# An antibody Fv against the basic face of a helix-turn-helix protein

A tryptophan set between two arginines, with a lysine next in line, marked the site on the target, a helix-turn-helix domain-containing protein. Both chains of the starting antibody Fv met this positively charged stretch of helix.

Target sequence: MAKRVNNEPLRAMAERMFVEEGMTAKAIAATIDVTEQTIGRWRKGIQGDISWDEKRKQYLTAPNNIKKVLMTELGDLAEGKDSRIDVKAIAAVTKAIELLSDKVSAQIAMAVFKEFDSWMAVQDPEAAVSFLEWHKMFLLYKAQQEQ

Starting Fv: VH: EVQLVESGGGLVQPGGSLRLSCAASGFNFAKYDMNWVRQAPGKGLEWVGEIGDEWNLGTTHYAESVKGRFTISRDDSKNSLYLQMNSLKTEDTAVYYCARDSSDYYNPSIFDGGFDPWGQGTTVTVSS VL: DIVMTQTPLSLSVTPGQPASISCKSSQSLVDIEGYNLLNWVLQKPGQSPQRLIYEASNRASGVPDRFSGSGSGTDFTLKISRVEAEDVGVYYCMQLYSDPTFGQGTKLEIK

Predicted starting complex, target first:
């Protein structure tokens, strides 16, 4: 019978690595000395919690992109088209837009690198692997700027 | 229905090259890790390598027996997985299967762990 | 690499009788949360492999309840309570603790 172990602190660290730092499951597993299967199990989310994949998606689409989506919905409303924005919420949405700024974020850089890495893997697989280290370093640099 | 179909097998001489393809359908291919597994005639199963999903940045990992000779790639826009085999040896003779990692990170009630589905396989023969 | 050793390598069973297959790993397959990272896979004649048991004891979807897995650490067992004709094939254990490795396979035949 294995000892009772509280893995919650380690799982929380791994979650930040996956969601906020954009690390791969394999890299996280190696870093904190657990199996990839353990990371995969945690990645599904704890009972009642959403997956780390969904959290990363939300993290990457948080305030830096929401301005464009909101402006599109407000434009549709102004033109008399169907809109997903409730009229009672317009004041809150307008305040959110005013507080958002145009910033290049780690989330945007991650999306660009993902597309580039997929394309480069078809062109020159060995070169694609060599770029992963540089992309990781740049994302960590951007993440530090945002703290 | 989820389906994987391999192609590109054939006869090749030692030292030659061959490229296998695996066509995926019925699921969101970009969200799954993919694997290659082979089976030599009359022998058991041997894992060849893996390539990560879109959130794992498509990183690859290989069995020691094929490192430096085989390269796994994927094209998510075509739902396709590839295995480039170079410097082929007679011991590379096998049926090659592609397999999906069965994890579904968006539905916690879905089975987790192992490979599902497996393709039907494509035969590679390396012979002088 | 983690070596997986299956016994027996061949098994001939009368229909309706039980069957048991042993799998031993060269190191523990227990992860930090106590899960045994051992799967069972069946390859029926002329077919590709299919998932049977995951995490040592959980049946995959669509697998009959006459199949059961047990064991922990380094010693694992697959049991079939009543063998049927459709159960013929080669059974492999497979570890997922590290880079996957398979046992040698156990060929199940009907008398």
């Amino acid at each position: 019978m294995a000892k009772r172990v509280n893995n919650e602190p380690l799982r929380a660290m791994a979650e930040r690595m996956f969601v906020e730092e954009g690390m791969t499951a394999k890299a996280i597993a190696a870093t904190i000395d657990v199996t990839e299967q353990t990371i995969g199990r945690w990645r599904k989310g704890i009972q009642g919690d959403i997956s780390w994949d969904e959290k990363r998606k939300q993290y990457l689409t948080a305030p830096n992109n929401i301005k464009k989506v909101l402006m599109t919905e407000l434009g549709d409303l102004a033109e008399g088209k169907d809109s997903r924005i409730d009229v009672k919420a317009i004041a809150a949405v307008t305040k959110a837009i005013e507080l958002l700024s145009d910033k290049v974020s780690a989330q945007i850089a991650m999306a660009v690198f993902k597309e580039f890495d997929s394309w480069m893997a078809v062109q020159d697989p060995e070169a694609a692997v060599s770029f992963l280290e540089w992309h990781k370093m740049f994302l960590l640099y951007k993440a530090q700027q945002e703290q | 229905e989820v389906q994987l179909v391999e192609s590109g097998g054939g006869l090749v001489q030692p030292g030659g090259s061959l490229r296998l393809s695996c066509a995926a359908s019925g699921f969101n291919f970009a969200k799954y890790d993919m694997n290659w597994v082979r089976q030599a005639p009359g022998k058991g199963l041997e894992w060849v390598g893996e390539i990560g999903d879109e959130w794992n940045l498509g990183t690859t990992h290989y069995a020691e027996s094929v490192k430096g000779r085989f390269t796994i790639s994927r094209d998510d826009s075509k739902n396709s997985l590839y295995l480039q085999m170079n410097s082929l040896k007679t011991e590379d003779t096998a049926v090659y299967y592609c397999a999906r990692d069965s994890s579904d990170y968006y539905n916690p009630s879905i089975f987790d762990g192992g490979f599902d589905p497996w393709g039907q396989g494509t035969t590679v023969t390396v012979s002088s | 690499d983690i070596v997986m050793t299956q016994t027996p390598l061949s098994l001939s069973v009368t229909p309706g009788q039980p069957a048991s297959i042993s799998c031993k790993s060269s190191q523990s397959l227990v992860d930090i949360e106590g899960y045994n990272l051992l799967n069972w896979v069946l390859q029926k004649p002329g077919q590709s492999p299919q998932r049977l048991i995951y995490e040592a004891s959980n049946r995959a979807s669509g697998v009959p309840d006459r199949f059961s897995g047990s064991g922990s650490g380094t010693d694992f067992t697959l049991k079939i309570s009543r063998v049927e004709a459709e159960d013929v094939g080669v059974y492999y254990c497979m570890q997922l603790y590290s880079d996957p490795t398979f046992g040698q396979g156990t060929k199940l035949e009907i008398k």

However plausible they look, the structures and binding effects described here were all computed, not measured. Binder residues carry H: or L: for the heavy or light chain, and target residues have no prefix. Numbering runs sequentially along each chain rather than by an antibody scheme.

## CDR-H2 and contacts across the site

The first variant put histidine in place of H:Glu50, glutamine in place of H:Ile110 and leucine in place of L:Glu33. Predicted binding was far weaker. H:Glu50 had formed a salt bridge with Lys26, L:Glu33 had paired with Arg11 and Arg41, and the H:Ile110 backbone had hydrogen-bonded to Lys44. The variant could not be placed reliably, so lost charge pairing was only a possible cause.

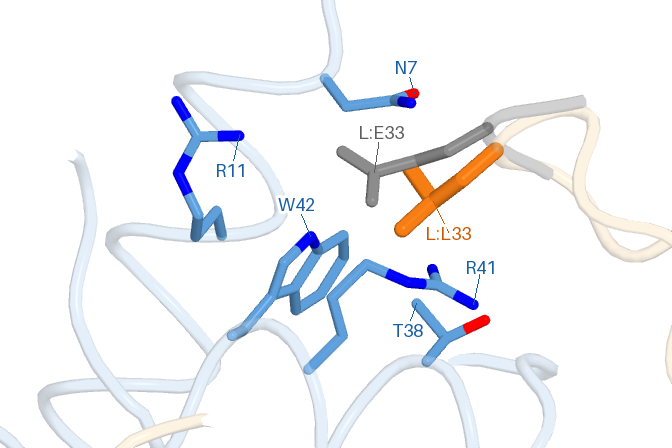
Leucine (new, orange) in place of L:Glu33 (old, gray), overlaid on the earlier pose near target Arg11, Arg41 and Trp42 (blue). In every panel, a dashed line is a polar contact in that particular model; the text counts only contacts that most of the models share.

Tyrosine in place of H:Glu54, asparagine in place of H:Leu57 and threonine in place of L:Leu96 underperformed in silico. The glutamate had lacked a steady partner, but the leucines had rested against Thr24 and Gln37, respectively. More polar replacements may have packed less well, though their positions were uncertain.

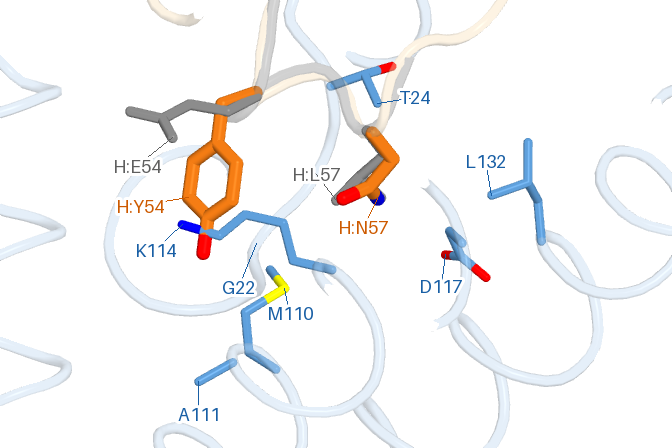
Asparagine in place of H:Leu57 and tyrosine in place of H:Glu54, overlaid on the earlier pose with Gly22 and Thr24 among the residues drawn.

With glutamine in place of H:Trp55, tryptophan in place of H:Asn56 and glutamate in place of H:Tyr105, the predicted effect was strongly negative. H:Trp55 had covered Asp53, Arg56 and Leu60, H:Asn56 had bonded to the Ala25 backbone, and H:Tyr105 had lain against Gly40, Arg43 and Asp53. No dependable complex emerged, perhaps because both positions that had supplied broad aromatic faces became polar.

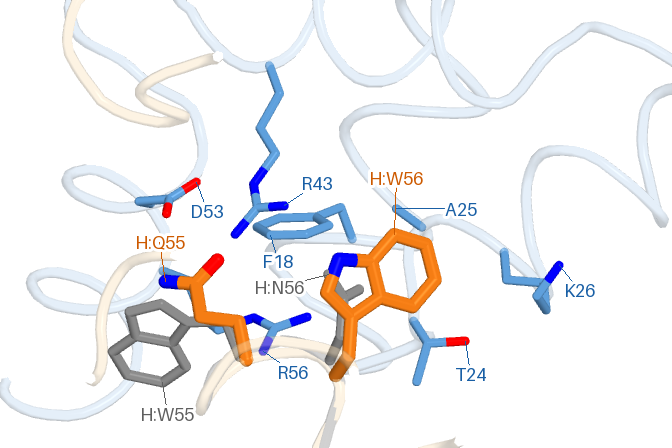
Glutamine in place of H:Trp55 and tryptophan in place of H:Asn56, overlaid on the earlier pose near Thr24, Ala25, Asp53 and Arg56.

## CDR-H3 and the light-chain edge

Aspartate in place of H:Tyr105, with serine in place of L:Leu37, was expected to reduce affinity sharply. The leucine had touched Thr35 and Gln37. The new arrangement was unclear, but both side chains shrank, and an acid at H:105 might have been repelled by Asp53.

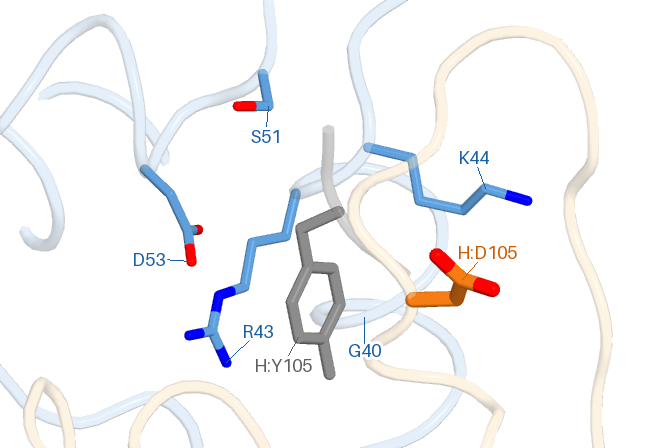
Aspartate in place of H:Tyr105, overlaid on the earlier pose near Gly40, Arg43 and Asp53.

Leucine in place of L:Ile32, aspartate in place of L:Glu33 and threonine in place of L:Leu96 were together predicted to be very harmful. The isoleucine had fitted against Asn7, Val34 and Thr38, and the glutamate had reached Arg11, Arg41 and Trp42. Charge was conserved, so shape and reach probably mattered, though no trustworthy pose showed how.

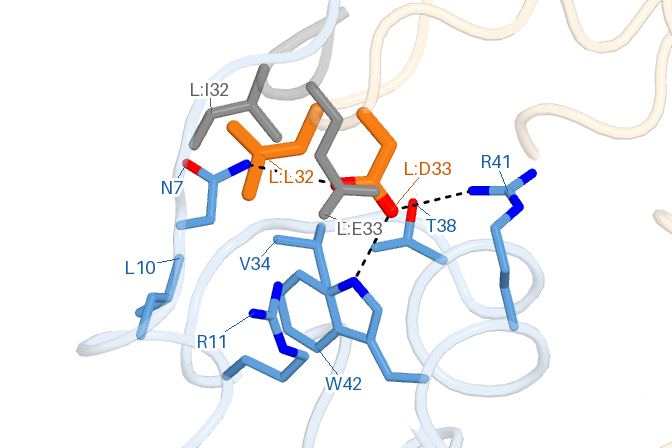
Aspartate in place of L:Glu33 and leucine in place of L:Ile32, near Asn7, Arg11, Thr38 and Trp42.

Prolines in place of H:Asn107 and H:Ile110 outperformed the starting design in silico, and this variant became the running best. Both prolines only grazed Lys44, and H:110 lost its backbone bond to it. However, H:Asp104 gained a backbone hydrogen bond and a salt bridge to that lysine, and H:Trp55 reached Lys57, while L:Glu33 lost its bridge to Arg41. Proline restricts the backbone, so the pair may have favored a loop shape that presented H:Asp104.

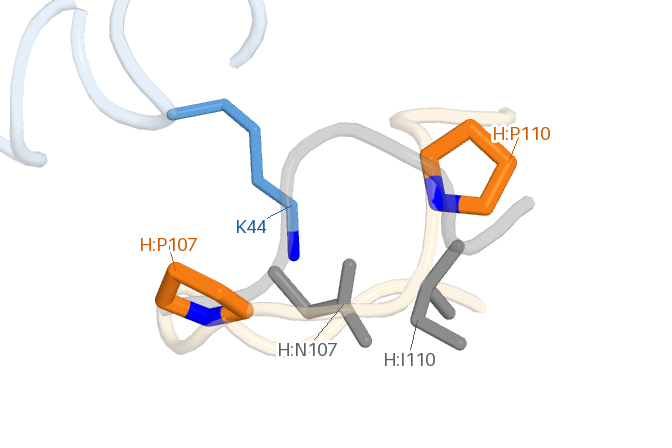
Prolines in place of H:Asn107 and H:Ile110, beside Lys44.

On that background, phenylalanine in place of H:Tyr105 and methionine in place of H:Phe111 made predicted binding much weaker. The H:Phe111 ring had spanned Gln37, Gly40, Arg41 and Lys44, a surface that flexible methionine might cover poorly. With the geometry unresolved, the missing tyrosine hydroxyl could also have contributed.

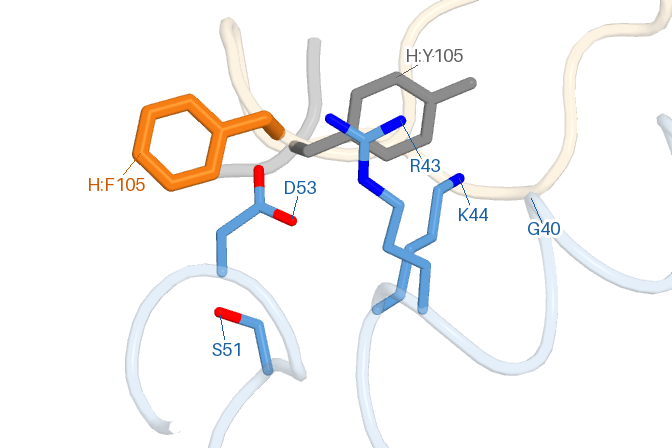
Phenylalanine in place of H:Tyr105, near Gly40, Arg43 and Ser51.

Aspartate in place of H:Tyr105 and tryptophan in place of L:Asp31 had a large negative predicted effect. L:Asp31 had hydrogen-bonded to Thr38 and paired with Arg41, a role ill suited to a bulky neutral ring. The tyrosine's packing against Gly40 and Arg43 presumably went too, although the variant had no well-defined placement.

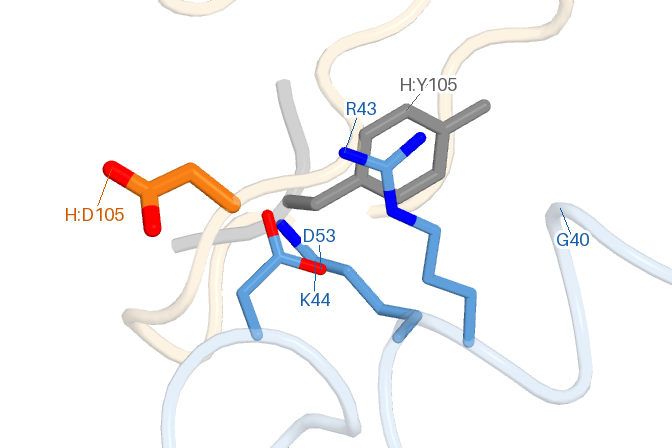
Aspartate in place of H:Tyr105, overlaid on the earlier pose near Gly40, Arg43, Lys44 and Asp53.

A variant with arginine in place of H:Phe111, leucine in place of L:Val30 and aspartate in place of L:Glu33 underperformed badly in silico. The valine had made no lasting contact, while the glutamate had engaged Asn7 and Trp42. The new contacts could not be read, but arginine plausibly met repulsion from Arg41 and Lys44, and aspartate may have fallen short of its partners.

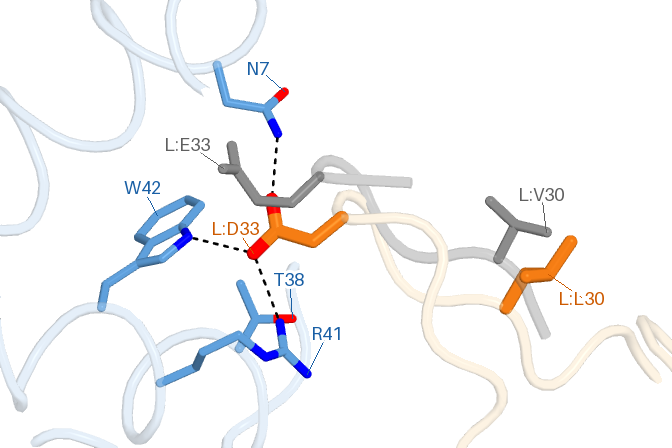
Aspartate in place of L:Glu33 and leucine in place of L:Val30, near Asn7, Arg41 and Trp42.

Methionine in place of H:Glu50 and phenylalanine in place of L:Leu37 were expected to reduce affinity greatly. In the running best, H:Glu50 sat near the like-charged Glu36, so its contacts did not explain the loss. Phenylalanine might have crowded Thr35 and Gln37, but there was no reliable structure to check.

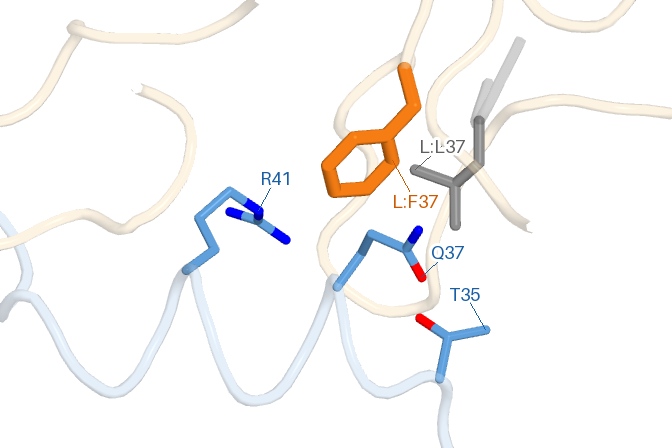
Phenylalanine in place of L:Leu37, near Thr35, Gln37 and Arg41.

## The Thr24 rim and the basic helix

Tyrosine in place of H:Leu57 and asparagine in place of H:Asp112 gave stronger predicted binding, and both mutations were carried forward. By then the leucine had no steady contact. Tyrosine lay against Gly22 and Thr24 and hydrogen-bonded to Arg56 and the Gly22 backbone, as a ring with a polar tip can. H:112 had no persistent partner before or after, making tyrosine the likelier contributor, though it was never tested alone.

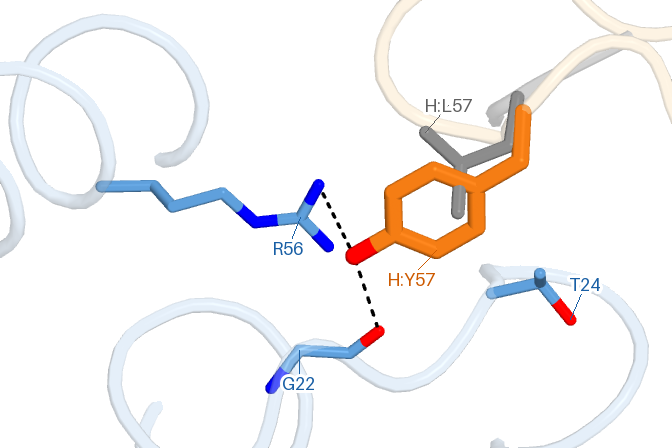
Tyrosine in place of H:Leu57, near Gly22, Thr24 and Arg56.

Aspartates in place of H:Ser103, H:Tyr106 and L:Leu37 were expected to enhance affinity and joined the running best. Previously unengaged, H:103 now formed a salt bridge with Lys44. H:106 exchanged a backbone bond to Lys44 for a bridge to Lys57, despite nearby Glu54. L:37 gave up Thr35, kept Gln37 and paired with Arg41. Elsewhere, H:Pro108 settled against Lys44 and Ser51, and L:Glu33 lost a hydrogen bond to Trp42. Charge complementarity probably explained the joint gain.

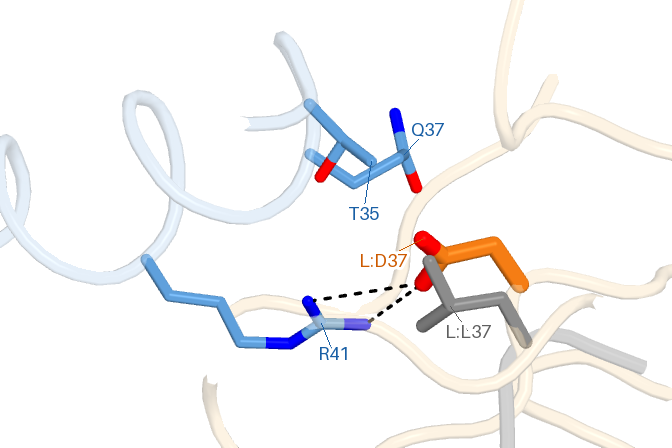
Aspartate in place of L:Leu37, near Thr35, Gln37 and Arg41.

For phenylalanine in place of H:Tyr105 and asparagine in place of H:Asp106, the predicted effect was negative. Phenylalanine kept most of the packing and the backbone bond to Ser51 but lost touch with Asp53, and neutral asparagine gave up the Lys57 bridge. Either loss could have outweighed a new hydrogen bond from H:Ser109 to Lys44.

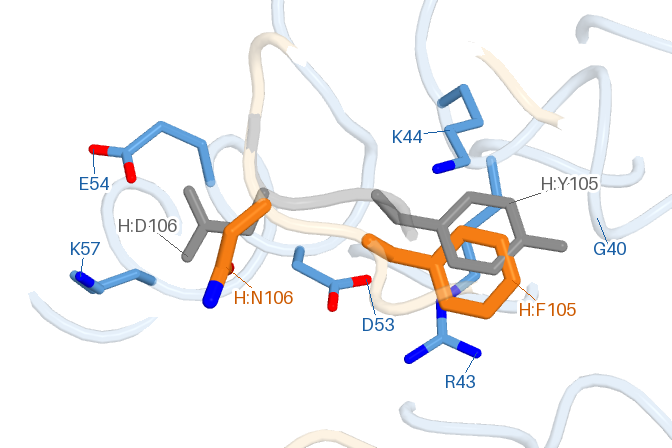
Phenylalanine in place of H:Tyr105 and asparagine in place of H:Asp106, near Arg43, Asp53, Glu54 and Lys57.

Glycine in place of H:Tyr57 and arginine in place of L:Leu96 were predicted to be very harmful. Glycine kept none of the tyrosine's contacts, H:Asn56 slipped off Thr24, and the bridge from H:Asp106 to Lys57 broke. Arginine still touched Gln37, so the missing ring seemed the clearer cause, though extra positive charge may also have hurt.

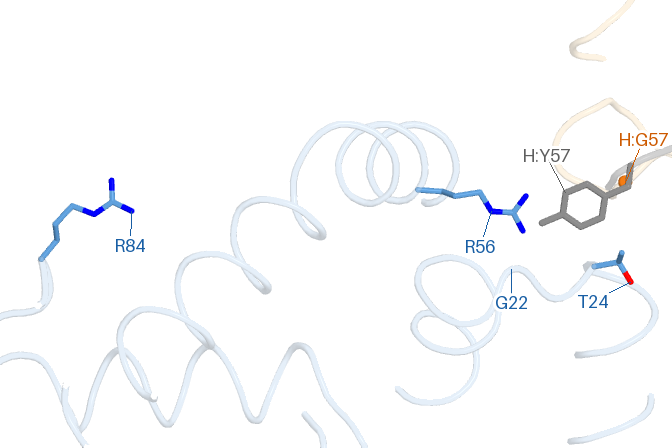
Glycine in place of H:Tyr57, near Gly22, Thr24 and Arg56.

Tyrosine in place of H:Pro108, arginine in place of H:Phe111 and aspartate in place of L:Tyr35 left predicted binding far weaker. H:108 moved from Lys44 and Ser51 to Gln47, and H:Asp103 lost Lys44. Of the phenylalanine's partners, arginine retained only the like-charged Arg41. A new salt bridge from L:Asp35 to Arg41 apparently could not compensate.

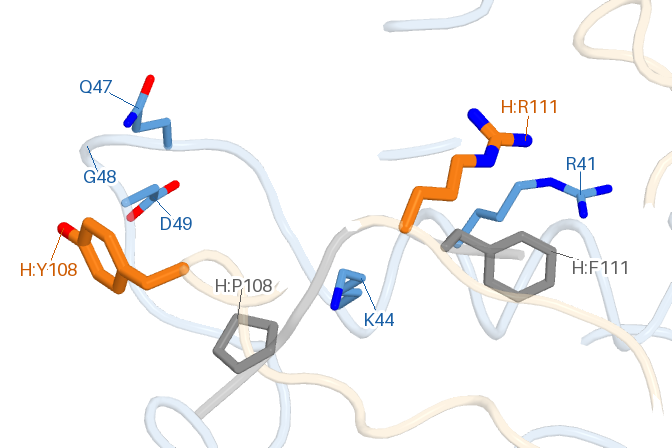
Arginine in place of H:Phe111 and tyrosine in place of H:Pro108, near Arg41, Lys44 and Gln47, with the old binder overlaid on the new pose.

## The whole interface

The best design overall carried H:Tyr57, H:Asp103, H:Asp106, H:Pro107, H:Pro110, H:Asn112 and L:Asp37. It far outperformed the start in silico, with a confidently modelled interface.

Final Fv: VH: EVQLVESGGGLVQPGGSLRLSCAASGFNFAKYDMNWVRQAPGKGLEWVGEIGDEWNYGTTHYAESVKGRFTISRDDSKNSLYLQMNSLKTEDTAVYYCARDSDDYDPPSPFNGGFDPWGQGTTVTVSS VL: DIVMTQTPLSLSVTPGQPASISCKSSQSLVDIEGYNDLNWVLQKPGQSPQRLIYEASNRASGVPDRFSGSGSGTDFTLKISRVEAEDVGVYYCMQLYSDPTFGQGTKLEIK

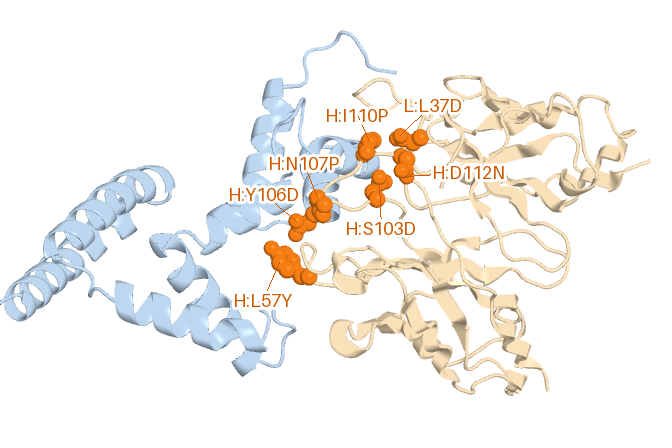
The final complex, with the target pale blue, the binder pale orange and the mutated side chains as orange spheres.

The predictions favored aromatic packing surrounded by well-placed acids. The rings were H:Trp55 against Arg56 and Leu60, H:Tyr57 at Gly22 and Thr24, and H:Tyr105 and H:Phe111 around Gly40. Among the acids, H:Asp103 and H:Asp104 met Lys44, H:Asp106 met Lys57, H:Asp53 met Arg43 and H:Glu50 met Lys26, while L:Asp31, L:Asp37 and L:Glu55 gathered around Arg41. The paired prolines in CDR-H3 were also favored, as was keeping L:Ile32, L:Glu33 and L:Leu96.

The predictions argued against stripping those rings, even to add an acid at H:105, against arginine facing the basic helix, and against bulky aromatics at L:31 or L:37. Every variant combined mutations, so each preference at a single position remained an inference.